The binder covered a surface of Lactococcus ORF44 where strands meet a short helix and several loops. Hydrophobic side chains lay there among charged and polar ones, with backbone groups also available for hydrogen bonding.

Target sequence: MRIIQGIHINGTDKKKRYWKVPERLETLRIKKGDEVIVKTPEEFSRVKVTKVISSKNDVIKWKGGQLQVKQEILTTVSQEIDRKFIAKKD

Starting design, an 89-residue minibinder: SKELRDLKQLLRVLKLLKNAKSKEEGWSIQIGILINFQPLDGKFYSDLSPALKALVKWVDGKISEKEFKKEVGKAIKFVKREIKKAEAQ

Backbone model:
């Protein structure tokens, strides 16, 4: 199970946030510098991946505690470009 | 001009969004906007964001399809006005 750390590209701050990679996307290669799409309560958003973390329980650990990551990415930008390119063919 | 070309492309995509046949088609079109049209990063965000936020509300069941498409209609009118301004420069 992978967790991505990322920053909202359209956001006004550079706060790093975390999303898990759902099982349906586990075969995708996702690396630092890639972009992903997430859903917030207000809008769909484009996120730049700053780190990819392996996790067994959807948990991020740091010095002062841990966080269970509940939010998922929807897809990657490259997956959507490939999907749209295939659709345009016919 | 690049701005005029981008505005005309955005208008075409907003019309597709207004005519979306399902919530899934709607958010797929919006993802295309996020990937291909940078006006959301600056100059026009405050004028376009109500339609984009309305999509999430429709997907979440908080507003009707009719209410969502009304907001997209307002975004379309805004982009048409900006096209006229850019052509008249």

All structures and binding effects described here were inferred by computation, and none was observed experimentally. Each mutant was compared with its parent, the best design up to that point. Every replacement lay in the binder's second helix.

## Mutant 1: D41->L

The replacement D41->L exchanged an acidic binder residue for a hydrophobic one. The starting design could not be placed reliably on the target, so D41 had no assignable contacts. The predicted stability of the complex was essentially unchanged, and the parent was kept. The mutant's placement was also uncertain, leaving no contacts to interpret.

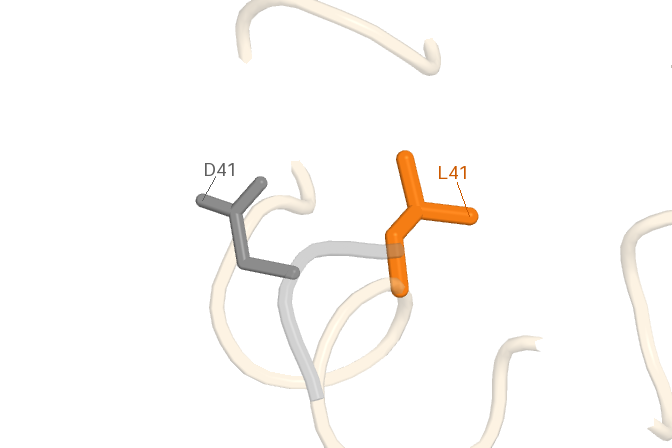
D41->L, with the old binder laid onto the new pose, the old side chain gray and the new one orange; target residues, blue elsewhere, were too distant to draw. Throughout, dashed lines are the polar contacts of just the one model drawn; a bond that most other predictions lack is treated as absent in the text.

## Mutant 2: Q30->M

Binder Q30, whose partners were likewise undefined, lost its amide in favor of a flexible, nonpolar methionine. This was predicted to destabilize the complex. With no dependable binding mode for either design, the reason remained open.

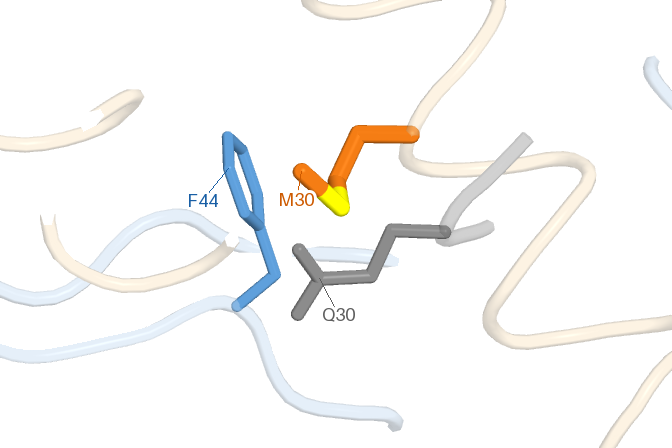
Q30->M beside target F44.

## Mutant 3: I35->V/G42->S

This pair shortened binder I35 by one carbon and gave G42 a small polar side chain. Neither original residue had reliable contacts. Together, the replacements were predicted neither to stabilize nor to destabilize the complex, and the binder's position stayed unresolved.

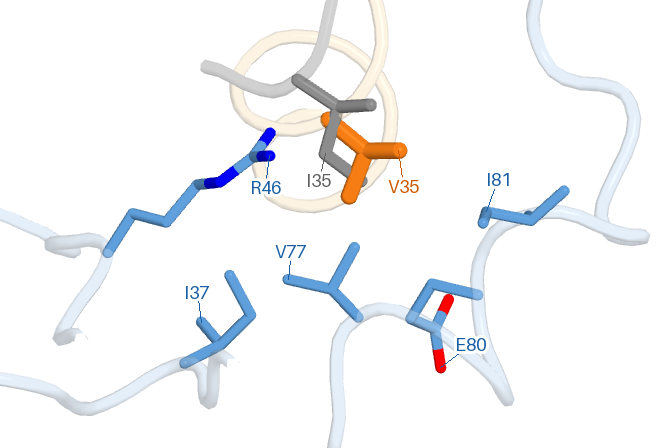
I35->V with target I37, R46, V77, E80 and I81.

## Mutant 4: K53->Y

An aromatic tyrosine replaced the positively charged binder K53, which had no established partner. Destabilization of the complex was predicted. The mutant also lacked a trustworthy placement, so no particular interaction could account for the loss.

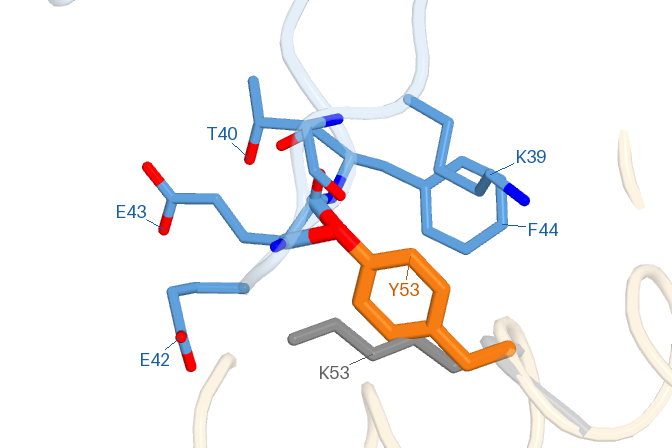
K53->Y, with the old binder laid onto the new pose, near target K39, T40, E42, E43 and F44.

## Mutant 5: I31->V/D41->E

Binder I31 was shortened and D41 lengthened, each keeping its chemical character. Their contacts in the parent were unknown. Predicted stability stayed about level, and the pair was not carried forward. This mutant could nevertheless be placed: V31 lay against target I37 and E80, while E41 found no lasting partner.

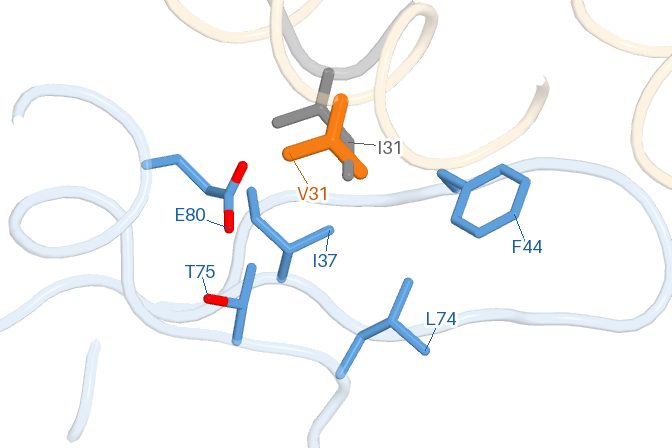
I31->V among target I37, F44, L74, T75 and E80.

## Mutant 6: I31->R

Binder I31, still without defined contacts in the parent, became a long, positively charged arginine. The replacement was predicted to destabilize the complex. A charge may have been poorly suited to a position that could face target I37, but the mutant's uncertain placement made this speculative.

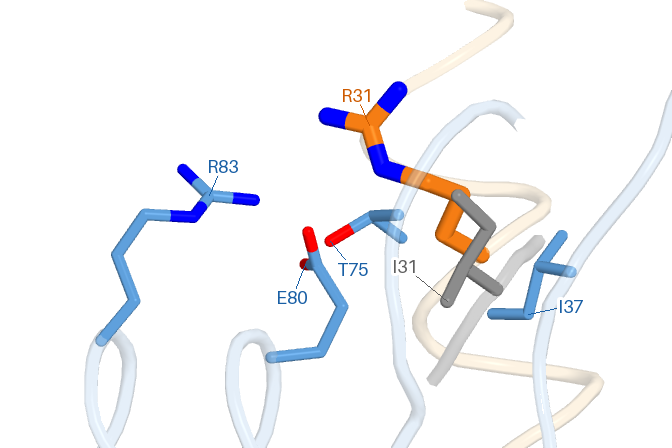
I31->R with target I37, T75, E80 and R83.

## Mutant 7: L52->N

Binder L52, which had no assignable partner, was exchanged for a polar asparagine of similar size. This was predicted to stabilize the complex greatly, and the mutant became the parent.

The binder now had a well-defined position, in which N52 rested against target E43 and F44 and hydrogen-bonded to the F44 backbone. A leucine side chain cannot form that bond. The amide probably helped fix the helix against the target strand by satisfying a backbone polar group.

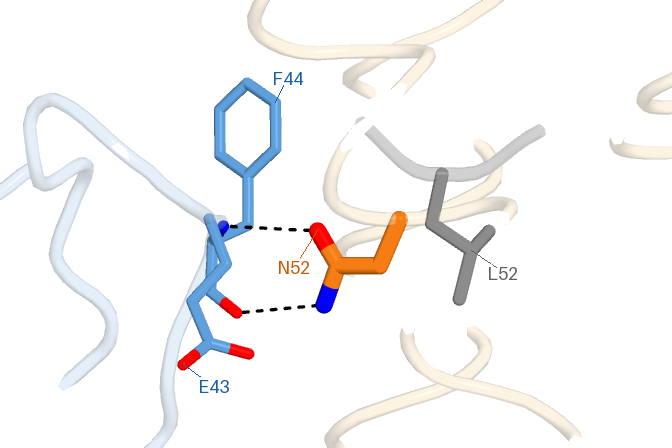
L52->N beside target E43 and F44.

## Mutant 8: Y45->S

Serine replaced binder Y45, which in the new parent touched target N10, G11 and E43 and hydrogen-bonded to E43. A large destabilization of the complex was predicted. S45 made no persistent contact, and binder K53 also lost touch with target E43. Although serine kept a hydroxyl, it apparently lacked the reach and ring surface needed to bridge the two target loops.

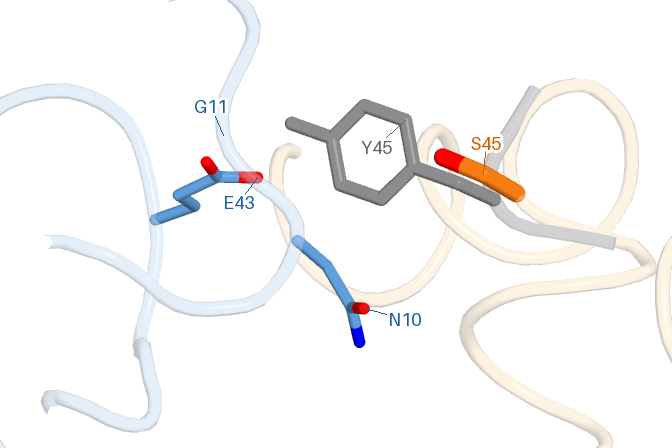
Y45->S with target N10, G11 and E43.

## Mutant 9: S28->Y/I31->T

Binder S28, which had no regular partner, became tyrosine, while I31, which lay against target I37, became threonine. The pair was predicted to destabilize the complex strongly.

Y28 only grazed target F85, and T31 still met I37. Binder K53 gained contact with target E42, but binder I35 lost target I81, and binder Y45 lost target N10 and G11. Added bulk or added polarity may have shifted the helix, though the two effects could not be separated.

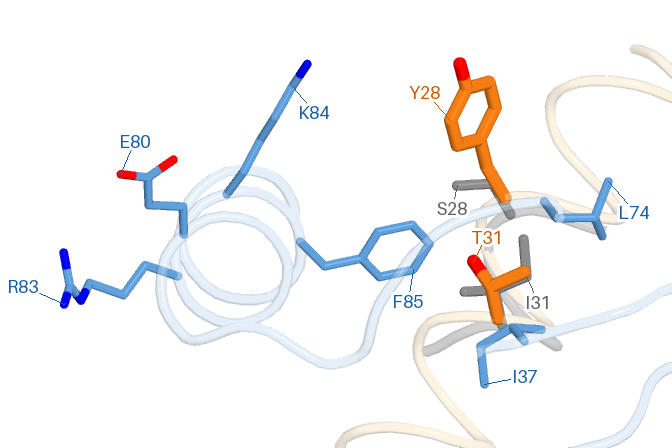
S28->Y/I31->T with target I37, L74, E80, R83, K84 and F85.

## Mutant 10: W27->V/D41->N

Binder W27, which touched target F44 and L74, was reduced to valine, and D41, which hydrogen-bonded to target N10, became a neutral asparagine. The combination was predicted to stabilize the complex, and both replacements joined L52->N in the parent.

V27 retained only the F44 contact, and N41 merely brushed N10, so the contacts did not explain the gain. Relief of crowding or removal of a charge might have helped, but neither replacement was tested alone.

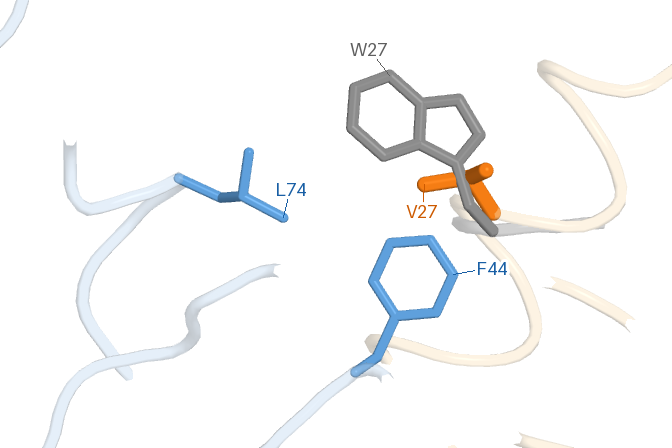
W27->V beside target F44 and L74.

## Mutant 11: N52->H

Histidine replaced binder N52, which contacted target E43 and F44 and hydrogen-bonded to the F44 backbone. The complex was predicted to be much less stable. H52 made only a glancing contact with target E42, and the backbone bond was gone. Polarity alone therefore seemed insufficient here, and the size and geometry of asparagine probably mattered.

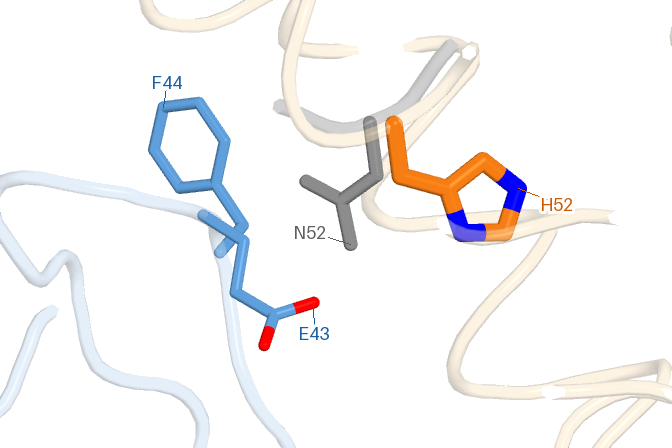
N52->H beside target E43 and F44.

## Mutant 12: Y45->S

Y45->S was now made in the parent carrying V27 and N41, where the tyrosine still touched target N10, G11 and E43 and hydrogen-bonded to E43. It was predicted to destabilize the complex, plainly though less severely than before. S45 again had no steady partner, and binder K53 again lost target E43, supporting a bridging role for tyrosine in both backgrounds.

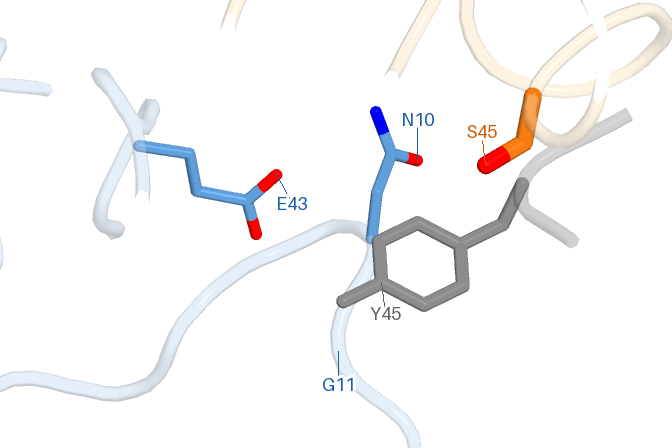
Y45->S near target N10, G11 and E43.

## Mutant 13: K53->H/V56->Y

Rings were introduced at binder K53, which touched target E43, and V56, which sat against target E42, E43 and F44. Strong destabilization of the complex was predicted.

H53 contacted E42 and E43 and hydrogen-bonded to the latter. Y56 spread over target K39 and P41 through F44, and bonded to the T40 backbone. However, the salt bridge between binder D60 and target K39 disappeared. That loss, or crowding at the loop, may have outweighed the new interactions, with neither replacement singled out.

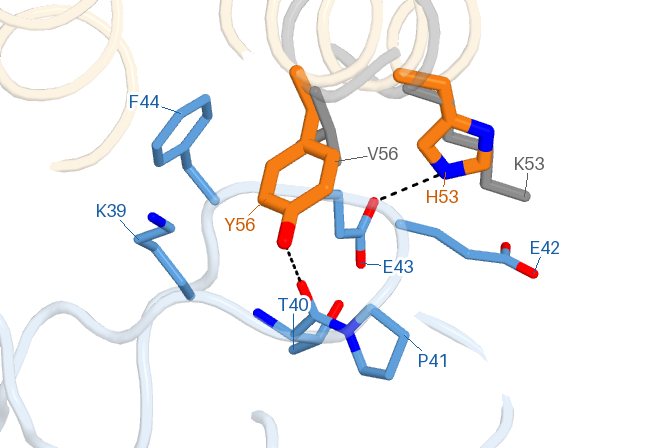
K53->H/V56->Y along target K39 through F44.

## Mutant 14: L34->F

Phenylalanine replaced binder L34, which nestled against target I37, F44 and S45 and hydrogen-bonded through its backbone to target R46. This was predicted to destabilize the complex.

F34 kept those interactions and added packing against R46. Elsewhere, binder I35 lost its backbone bond to R46, and binder Y45 and N52 no longer lay against target E43. The larger ring probably fitted at its neighbors' expense.

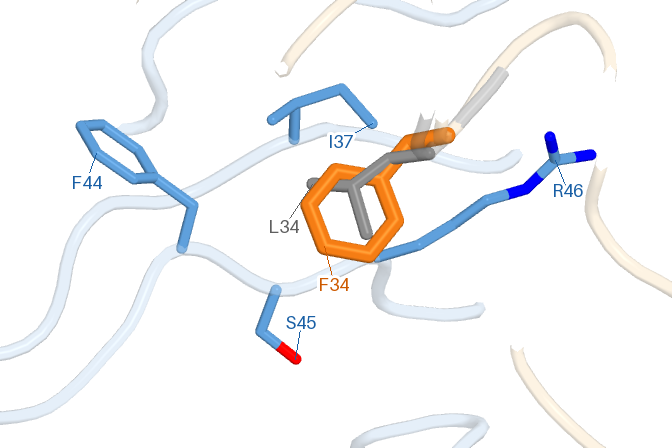
L34->F with target I37, F44, S45 and R46.

## Mutant 15: V27->S/N52->L

Binder V27, in contact with target F44, became serine, and N52, which met E43 and F44 and bonded to the F44 backbone, returned to leucine. The pair was predicted to destabilize the complex greatly.

S27 still touched F44, but L52 had no lasting contact, and binder Y45 lost its packing against target N10, G11 and E43. Binder I31 gained contact with target F44, and binder K53 formed a salt bridge with target E42. Given mutants 7 and 11, losing asparagine was the likely main cause, although S27 may have contributed.

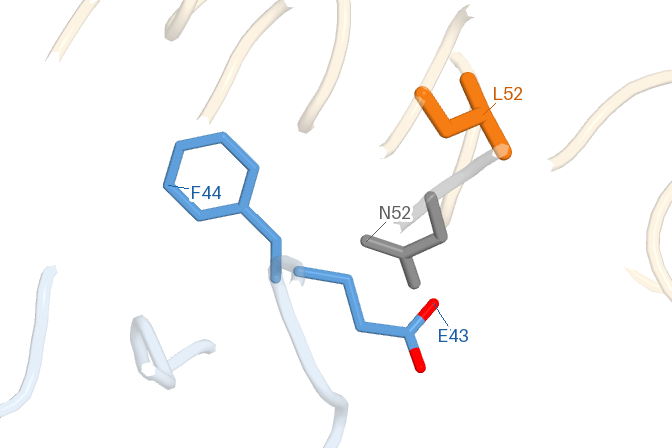
N52->L beside target E43 and F44.

## Mutant 16: I35->A

Alanine replaced binder I35, which touched target I37, V77, E80 and I81 and bonded through its backbone to target R46. The replacement was predicted to stabilize the complex and was carried into the parent.

A35 kept the backbone bond and the V77 and E80 contacts. Binder I31 now reached target L74, and binder F37 reached target I86. The smaller side chain may have let the surrounding helix settle closer.

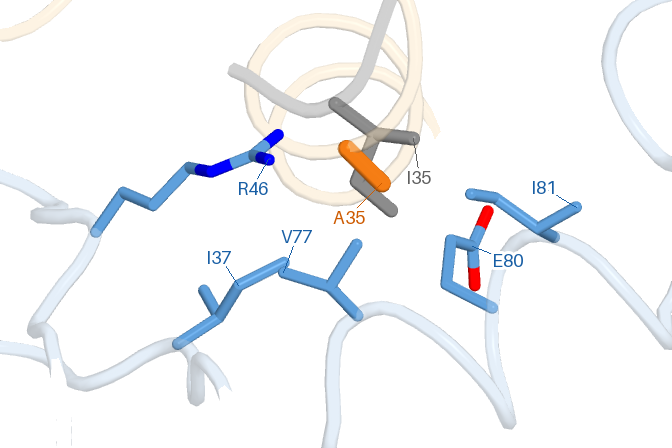
I35->A with target I37, R46, V77, E80 and I81.

## Mutant 17: N36->Y

Binder N36, which lay against target I86, was enlarged to tyrosine. No appreciable change in stability was predicted, and the parent was retained. Y36 touched target I81 as well as I86, while binder A35 lost target V77, so gain and loss may have cancelled.

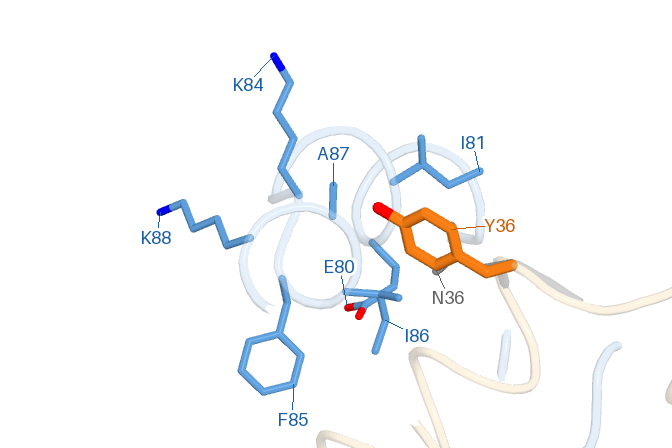
N36->Y near target E80, I81, F85 and I86.

## Mutant 18: Q38->N

Binder Q38, which hydrogen-bonded to target N10 and leaned on target R46, was shortened by one methylene. The complex was predicted to be about as stable as before, and the replacement was not kept. N38 still touched R46 but lacked the N10 bond, and binder A35 lost target V77, suggesting that neither interaction was essential.

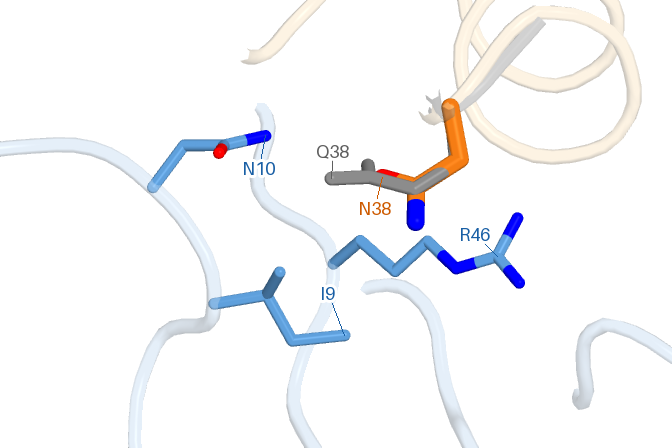
Q38->N with target I9, N10 and R46.

## The resulting interface

Mutant 16 ranked best overall. It carried W27->V/I35->A/D41->N/L52->N and was predicted to form a far more stable complex than the starting design, with a confidently modelled interface.

Final sequence: SKELRDLKQLLRVLKLLKNAKSKEEGVSIQIGILANFQPLNGKFYSDLSPANKALVKWVDGKISEKEFKKEVGKAIKFVKREIKKAEAQ

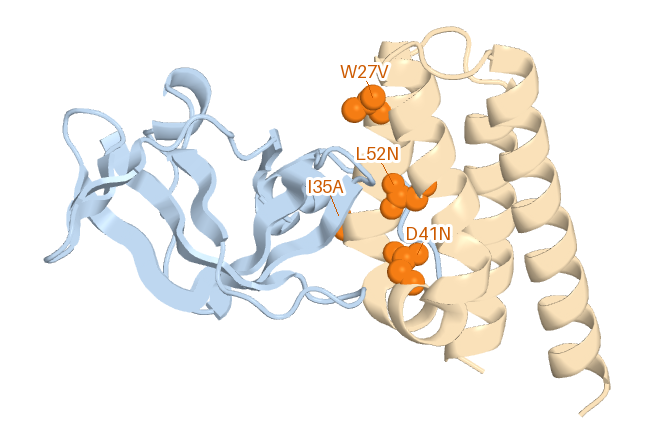
The whole final complex, with the target pale blue, the binder pale orange and side chains differing from the start as orange spheres.

The predictions most clearly favored two polar anchors on the binder: asparagine at 52, bonding to the backbone of target F44, and tyrosine at 45, spanning target N10, G11 and E43. Around target F44, the favored design placed mostly aliphatic side chains of modest size (binder V27, L34, L55 and V56, together with Q30). Binder I31 and a small alanine at 35 faced the target helix, the backbone at 34 and 35 bonded to target R46, and an acidic D60 paired with target K39. Binder V13, I29, N36 and F37 covered the loop bearing target F85 and I86.

The predictions tolerated the replacements tried at binder positions 36, 38 and 41. They disfavored leucine or histidine at 52, serine at 45 and phenylalanine at 34. Less conclusively, they also disfavored methionine at 30, polar or charged residues at 31 and rings at 53 or 56. Overall, they favored side chains sized to preserve the anchoring hydrogen bonds over larger ones that simply touched more of the target.